# Fitting a nanobody to the helices of FlgB

A lone histidine sits in the binding site of FlgB, a flagellar basal body rod protein from a Planctomycetota bacterium, among largely hydrophobic helices and a cluster of arginines. The binder is a nanobody of 116 residues. All structures and binding verdicts here come from computation, not from experiment.

Target sequence: MNISLTAADNITEVLSKILEFTERRRALITQNIMNVNTPGYEPKDMDVTEFADLMAQAISEHIYSQRLLLCDGKHVHFGREGSFETTSLIDERAAELLATDSREYLRYQTAKLSENLLNSHVAAGLLDRREMRDAPPRYF

Starting nanobody: QVQLQESGGGLVQAGGSLRLSCAASGNISSIFAMGWYRQAPGKEREFVAGILLLLRLYADSVKGRFTISRDNAKNTVYLQMNSLKPEDTAVYYCAAYDVITDEEYWGQGTQVTVSS

Here is the predicted structure of the unmutated complex.
């Protein structure tokens, strides 16, 4: 009998999606920072609130029914076999800041980057602990 | 093994503010999510606000008026409720979820009453 290390439980899947989301968001925020002096640049972000709500729904379904329910949102789409697609948006607040106060723009982007990196770090740690909880005993 | 203790409820006039606290104790090292639900008489319990990792979530009905926050040193989650309306009247429950044990914890609830 093969216990698949890729056969994640429902919460492992949720944590993996959080990691994937934070990695994509990091790339967008990094691009926003690198383009602070690029004429006509339109800063982008992801819909963090929508994603967080979808993850909370998935956890709630797991608690109630032991089933994984990953619902699509407007900017987040889950596919079969674990595929995951996101749509970026123009960050209107960032665009306004970029046009009026580049110093505050960089503070805004740097604060988001720091928060995003911490979320990634915490999620990765919990994923590892959850997988160790479910791993078969190691004898030998 | 986790105990949740709510405080800060009470009677307040419409337009007023209250701050709810939920202190967590016990074996809390793997609490993944904490938040607030509410239940008005004759209605189902509904989500109000939560913290999932560092991500803050709000029900549409409270966005802009309520703010959730966490003090990690005290293992306490706060709900700052501003611009209160009579329809915010409910028993408010703190909840927590431990992502390692799959255990869900609930407080006893605290009454919030918003008068006209």
């Amino acid at each position: 009998m093969n216990i698949s290390l890729t056969a994640a439980d429902n919460i492992t899947e949720v944590l993996s999606k959080i990691l994937e989301f934070t990695e994509r968001r990091r790339a967008l925020i990094t691009q926003n920072i690198m383009n602070v002096n690029t004429p006509g640049y339109e800063p982008k972000d992801m819909d963090v609130t929508e994603f967080a709500d979808l993850m909370a729904q998935a956890i709630s379904e797991h608690i109630y029914s032991q089933r994984l329910l990953l619902c699509d949102g407007k900017h987040v789409h889950f596919g079969r076999e674990g595929s995951f697609e996101t749509t970026s948006l123009i960050d209107e607040r960032a665009a306004e800041l970029l046009a009026t106060d580049s110093r505050e723009y960089l503070r805004y982007q740097t604060a988001k980057l720091s928060e995003n990196l911490l979320n990634s770090h915490v999620a990765a740690g919990l994923l590892d602990r959850r997988e160790m909880r479910d791993a078969p005993p190691r004898y030998f | 093994q986790v105990q949740l203790q709510e405080s800060g409820g009470g009677l307040v006039q419409a337009g007023g503010s209250l701050r709810l606290s939920c202190a967590a104790s016990g074996n809390i090292s793997s609490i993944f999510a904490m938040g607030w639900y509410r239940q008005a008489p004759g209605k189902e319990r509904e989500f109000v606000a939560g913290i999932l990792l560092l991500l803050r979530l709000y029900a549409d009905s409270v966005k802009g008026r309520f703010t959730i926050s966490r003090d990690n040193a005290k293992n306490t989650v706060y709900l700052q409720m501003n611009s209160l309306k009579p329809e915010d009247t409910a028993v408010y429950y703190c909840a927590a979820y431990d992502v390692i044990t799959d255990e869900e914890y609930w407080g006893q609830g605290t009454q919030v009453t918003v008068s006209s």

Numbering is sequential along each chain, not by an antibody scheme. Initially, the nanobody's Phe32 in CDR1 lies against the target's Leu15, Ile59 and Leu126. Leucines in CDR2 cover neighbouring helix surface, and CDR3 reaches the target's His62 and arginines. Each candidate is made from the current lead and compared with it.

## I100L and E104D

With I100L and E104D in CDR3, the first candidate ranks worse. Leu100, like isoleucine, rests on the target's Arg129 and Arg130 and hydrogen-bonds through its backbone to Arg133. Asp104 only grazes the target's Ile63, as glutamate does. Such similar contacts leave the decline unexplained.

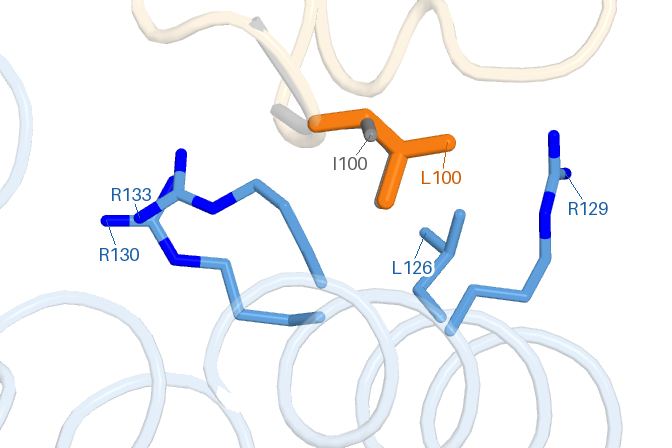
I100L beside the target's Arg129, Arg130 and Arg133, with the old side chain gray, the new one orange and target residues blue. These views use one predicted model apiece and draw its polar contacts as dashes; the description keeps to bonds found in a majority of the models.

## L52E and Y97V

L52E with Y97V gives a far poorer predicted binder, with no reliable placement on FlgB. In the lead, Tyr97 of CDR3 spans the target's Ile11, Ile59 and Ile63, which valine may be too short to do. Glu52 also brings charge to a CDR2 position bordering the target's Ile18, Ala56 and Ile59.

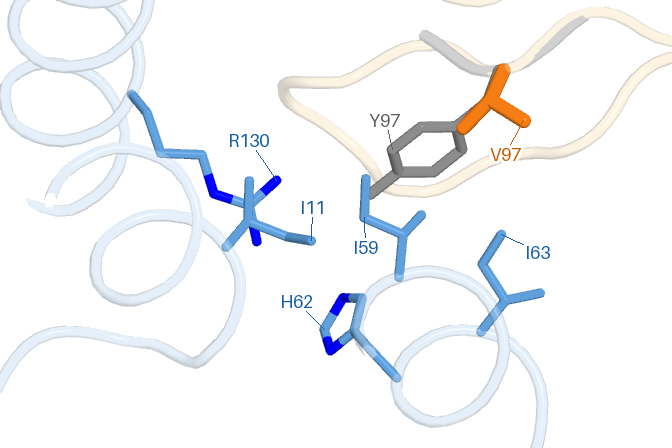
Y97V, overlaid on the earlier design's pose, near the target's Ile11, Ile59 and Ile63.

## L52K and E104G

The candidate carrying L52K and E104G ranks far worse, and its position on the target is uncertain. Both original side chains touch FlgB only lightly. Charge of either sign may suit the nonpolar surroundings of nanobody position 52 poorly, although glycine could also loosen CDR3.

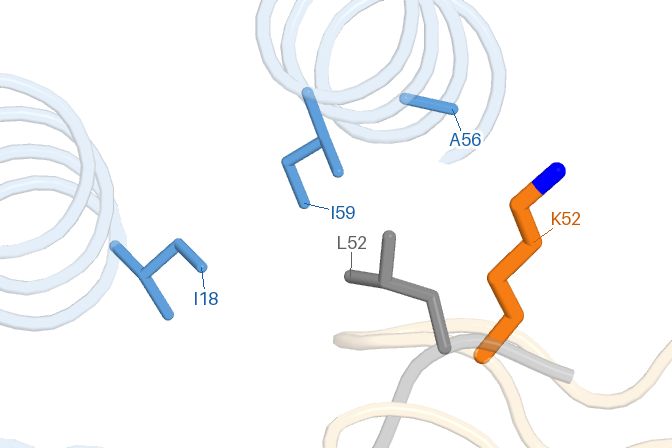
L52K near the target's Ile18, Ala56 and Ile59.

## L52V and L57W

L52V and L57W, both in CDR2, are expected to reduce affinity. Val52 remains in marginal contact with FlgB, while Trp57 leaves the target's Ala52 for Asp53 and Ala56. Setting a large ring against an acidic residue may be a poor exchange for a small hydrophobic contact.

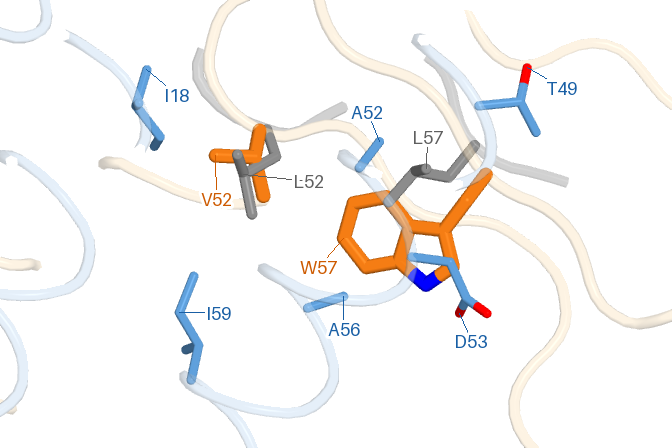
L57W and L52V among the target's Ile18, Ala52, Asp53, Ala56 and Ile59.

## L53Y and E104K

Combining L53Y with E104K yields a much poorer predicted binder that finds no convincing pose. The lead's Leu53 fits among the target's Ile18, Val122 and Ala123, where a rigid, polar-tipped tyrosine may lack room. The charge reversal at nanobody position 104 could contribute too.

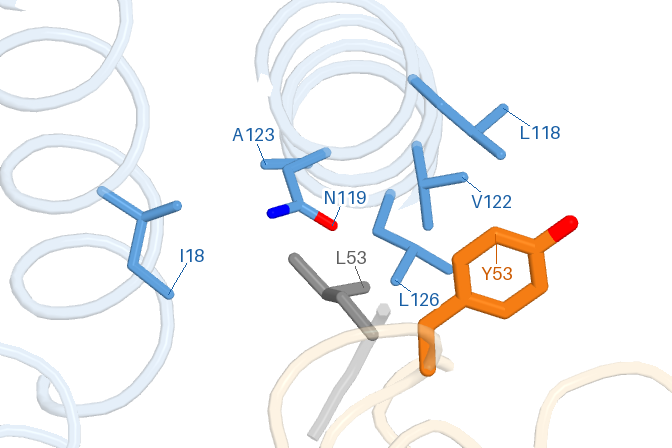
L53Y beside the target's Ile18, Val122 and Ala123.

## L54F and R56T

L54F and R56T in CDR2 produce a better predicted binder, which becomes the current lead. Phe54 keeps leucine's packing on the target's Leu118 and Asn119 and the backbone hydrogen bond to Asn119, and extends to Val122. The nanobody's Leu52 also meets the target's Met55. Neither arginine nor threonine at position 56 holds a lasting contact, so the broader ring is the likelier cause, though it is not tested alone.

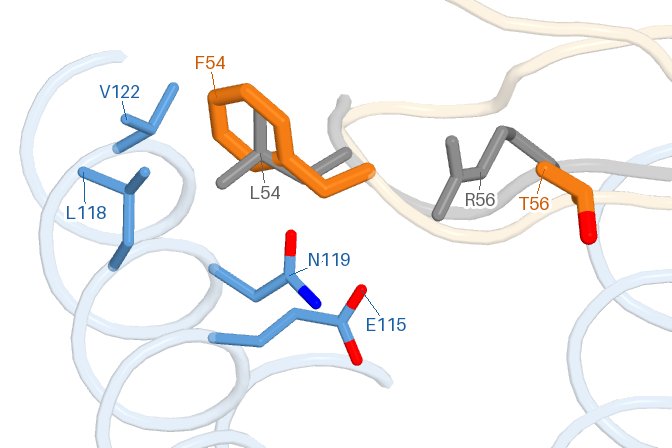
L54F and R56T with the target's Leu118, Asn119 and Val122.

## L52M and I100V

With L52M and I100V, the candidate ranks about level, and the lead stands. Met52 keeps the target's Met55 and exchanges Ala56 for Ala52. Val100 gives up packing on the target's Leu126 and Arg130 but retains Arg129 and the backbone bond to Arg133. Both positions appear to tolerate some hydrophobic substitution.

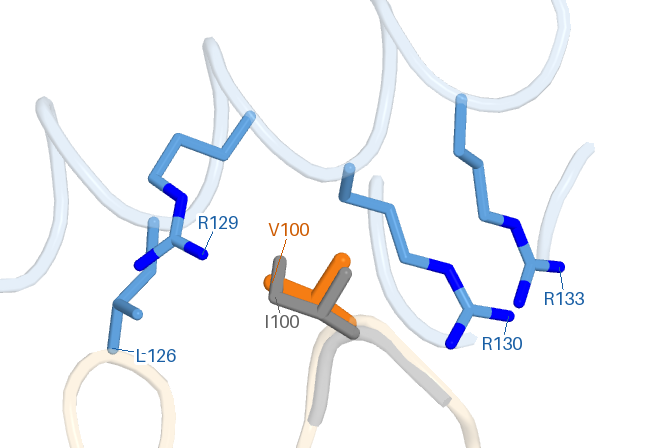
I100V beside the target's Leu126, Arg129, Arg130 and Arg133.

## S29R and F54V

S29R together with F54V is expected to reduce affinity. Val54 picks up the target's Glu115 but loses Val122 and the backbone bond to Asn119. In CDR1, Arg29 places a positive charge near the target's Arg129, which serine only brushes. Repulsion, lost packing or both could be responsible.

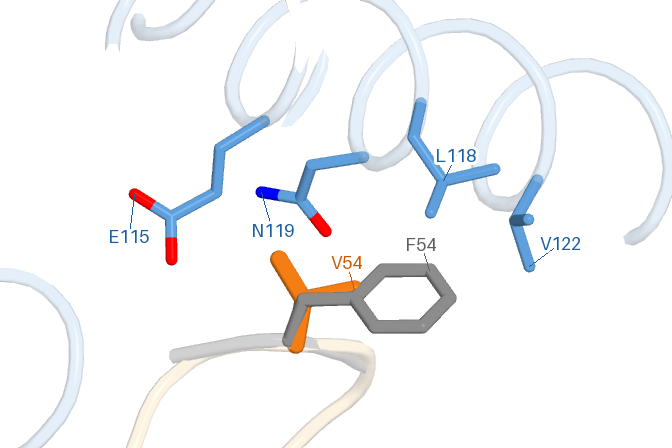
F54V near the target's Glu115, Leu118, Asn119 and Val122.

## L53P and L55N

Introducing L53P and L55N makes the candidate rank far worse, with no dependable model of the complex. Both leucines provide hydrophobic contact in the lead, Leu55 with the target's Val48 and Ala52. Proline may distort CDR2, and asparagine is a poor match for those nonpolar side chains.

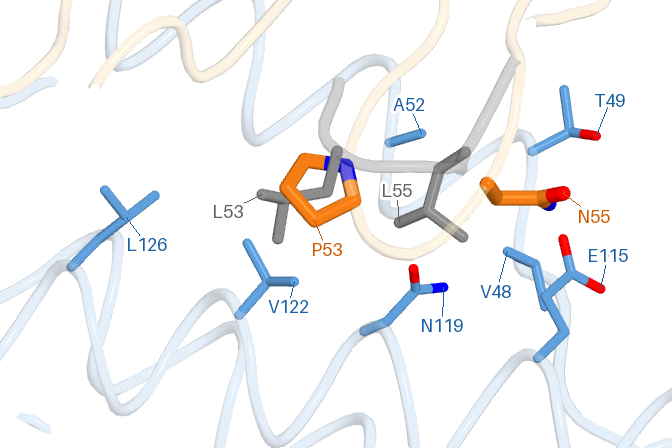
L53P and L55N near the target's Val48, Ala52 and Val122.

## L57V and Y97L

L57V and Y97L are expected to reduce affinity sharply. Leu97 holds the target's Ile11 and Ile59 but misses Ile63, and the nanobody's Phe32, Leu52 and Phe54 each lose some packing. Val57 adds the target's Asp53 and Ala56, and the nanobody's Lys63 forms a salt bridge with that aspartate. These gains apparently cannot offset the losses.

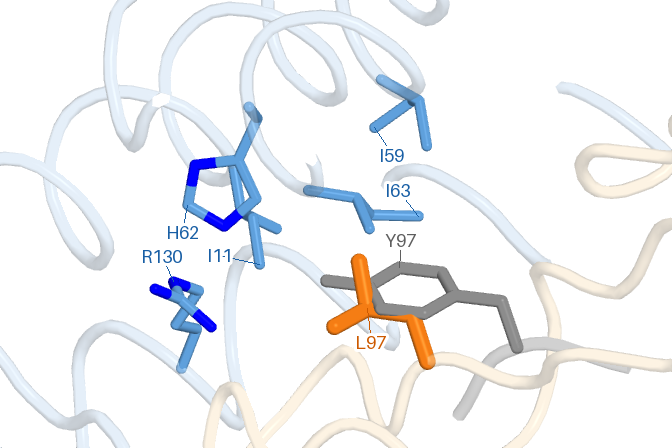
Y97L among the target's Ile11, Ile59 and Ile63.

## L55W and I100L

Pairing L55W with I100L gives a far better predicted binder, and both mutations pass into the current lead. Trp55 retains leucine's contacts with the target's Val48 and Ala52 and adds Ile18, Phe21, Thr22, Phe51 and Asn119. Its broad indole seems to fill a largely hydrophobic hollow that leucine only enters. Leu100 loses the target's Leu126 and otherwise behaves like isoleucine, so tryptophan probably drives the gain, although no candidate isolates it.

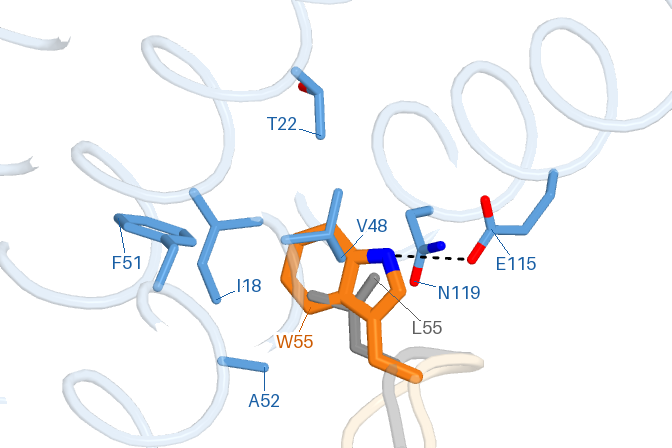
L55W among the target's Ile18, Thr22, Val48, Phe51, Ala52 and Asn119.

## L100N and D102E

L100N and D102E in CDR3 leave predicted affinity essentially unchanged, so neither is kept. Asn100 sheds its packing on the target's arginines but preserves the backbone bond to Arg133. Glu102 reproduces aspartate's hydrogen bond to the target's His62 and salt bridges to Arg130 and Arg133, and also touches Ile11. Either acid seems able to serve this basic patch.

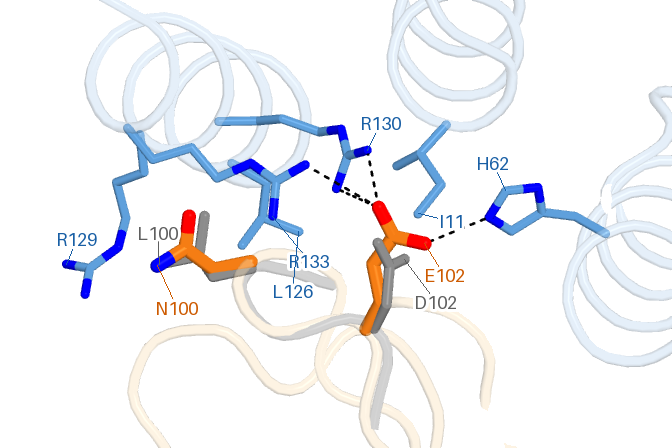
D102E and L100N with the target's His62, Arg129, Arg130 and Arg133.

## Y97F and D102Y

The candidate with Y97F and D102Y ranks far worse. Phe97 keeps tyrosine's isoleucine partners and adds the target's His62, but lacks the hydroxyl. Tyr102 packs on the target's Ile11, His62 and Arg130 and hydrogen-bonds to Asp9 and Arg130, yet the salt bridges disappear. Losing the negative charge is a plausible cause, though the missing hydroxyl may matter as well.

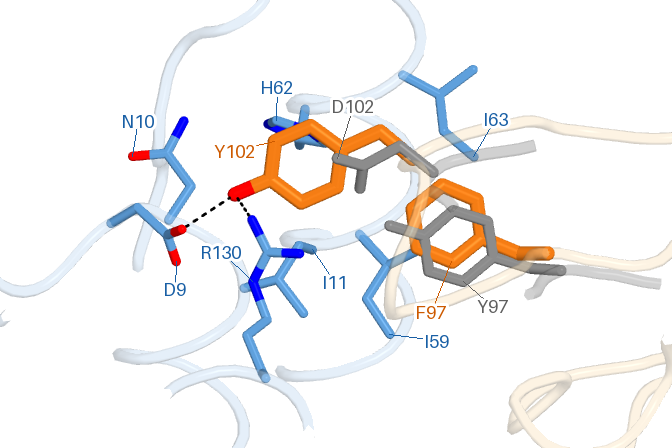
D102Y and Y97F near the target's Asp9, Ile11, His62 and Arg130.

## L57M and Y97L

L57M with Y97L makes a much poorer predicted binder. Leu97 now reaches the target's Ile11, His62 and Ile63 but loses Ile59, and the nanobody's Asp102 loses its bond to His62. Met57 trades the target's Asp53 for Ala56. Leucine at nanobody position 97 again seems unable to span the patch that tyrosine covers.

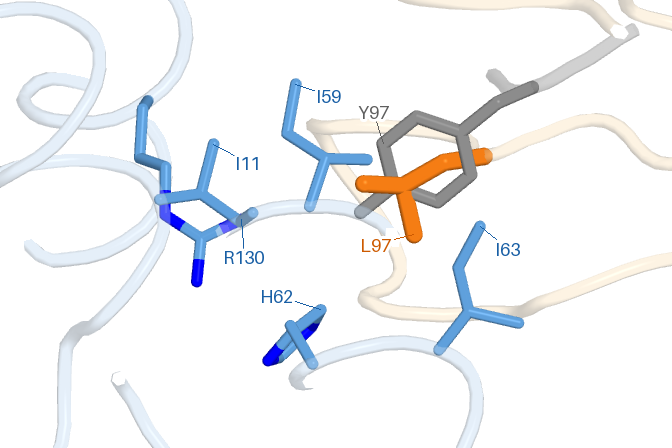
Y97L beside the target's Ile11, Ile59, His62 and Ile63.

## L57N and E104F

A large drop in affinity is expected from L57N and E104F. Where the lead's Leu57 lies against the target's Ala52 and Asp53, asparagine merely skims Asp53 and Ala56. Phe104 contacts the target's Ile63, as glutamate now does. Lost packing at position 57 is the visible change, but removing the acid may also carry a cost.

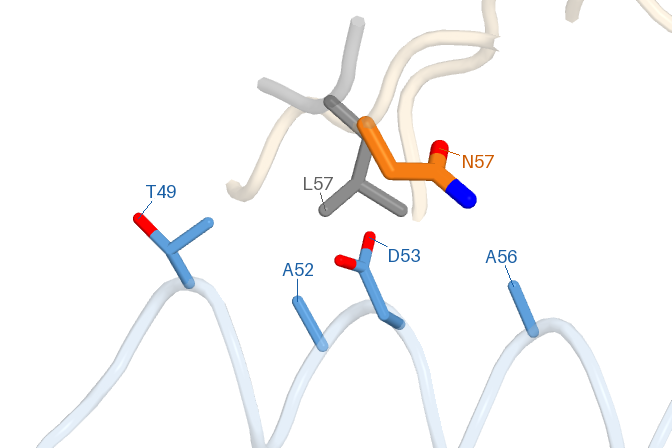
L57N near the target's Ala52, Asp53 and Ala56.

## S30G and F32L

S30G and F32L in CDR1 are expected to enhance affinity, and this candidate becomes the current lead. Leu32 keeps the target's Leu15, Ile59 and Leu126 while releasing Ile18. Gly30, like serine, scarcely meets FlgB.

The smaller residues may let the loops settle differently. The nanobody's Leu52 moves from the target's Ala56 to Ile59, Leu53 gains Ala123, and Tyr97 hydrogen-bonds to Arg130. Meanwhile, Leu100 loses its packing on Arg130 and Asp102 its salt bridge to Arg133, so the contacts only partly explain the result.

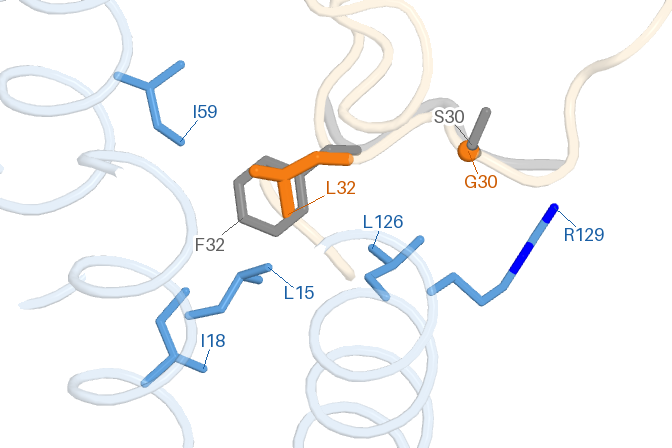
F32L and S30G near the target's Leu15, Ile18, Ile59, Leu126 and Arg129.

## The resulting nanobody

The best design overall carries S30G, F32L, L54F, L55W, R56T and I100L. It ranks far better than the starting nanobody, and its interface is modelled with confidence.

Final sequence: QVQLQESGGGLVQAGGSLRLSCAASGNISGILAMGWYRQAPGKEREFVAGILLFWTLYADSVKGRFTISRDNAKNTVYLQMNSLKPEDTAVYYCAAYDVLTDEEYWGQGTQVTVSS

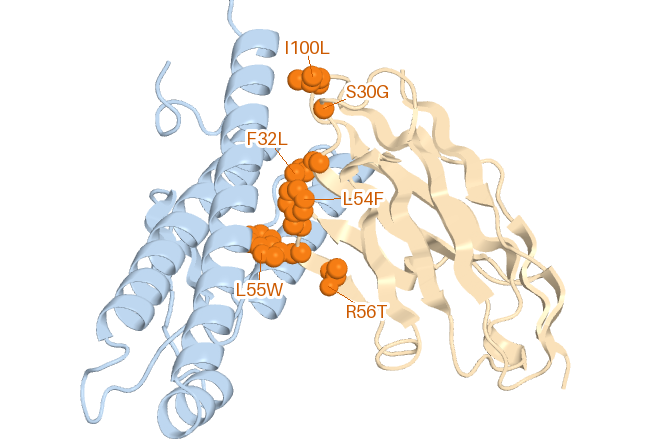
The whole final complex, with the target pale blue, the nanobody pale orange and side chains that differ from the start as orange spheres.

## What FlgB wants from a binder

The predictions favor a hydrophobic CDR2: tryptophan at position 55 for the hollow around the target's Phe21 and Phe51, phenylalanine at 54 against Leu118 and Val122, and leucines at 52, 53 and 57. In CDR1, leucine at 32 suffices to cover the target's Leu15, Ile59 and Leu126.

In CDR3, they favor tyrosine at 97 across the target's isoleucines and an acid at 102 facing His62 and Arg130. The nanobody's Val99 and residue 100 make backbone hydrogen bonds to the target's arginines, and the side chain at 100 appears fairly free to vary.

Because mutations come in pairs, individual blame remains an inference. Even so, the predictions argue against charge at nanobody position 52, arginine at 29, tyrosine or proline at 53, valine at 54, asparagine at 55, and a neutral residue at 102. Every candidate that replaces the nanobody's Leu57, Tyr97 or Glu104 also ranks worse.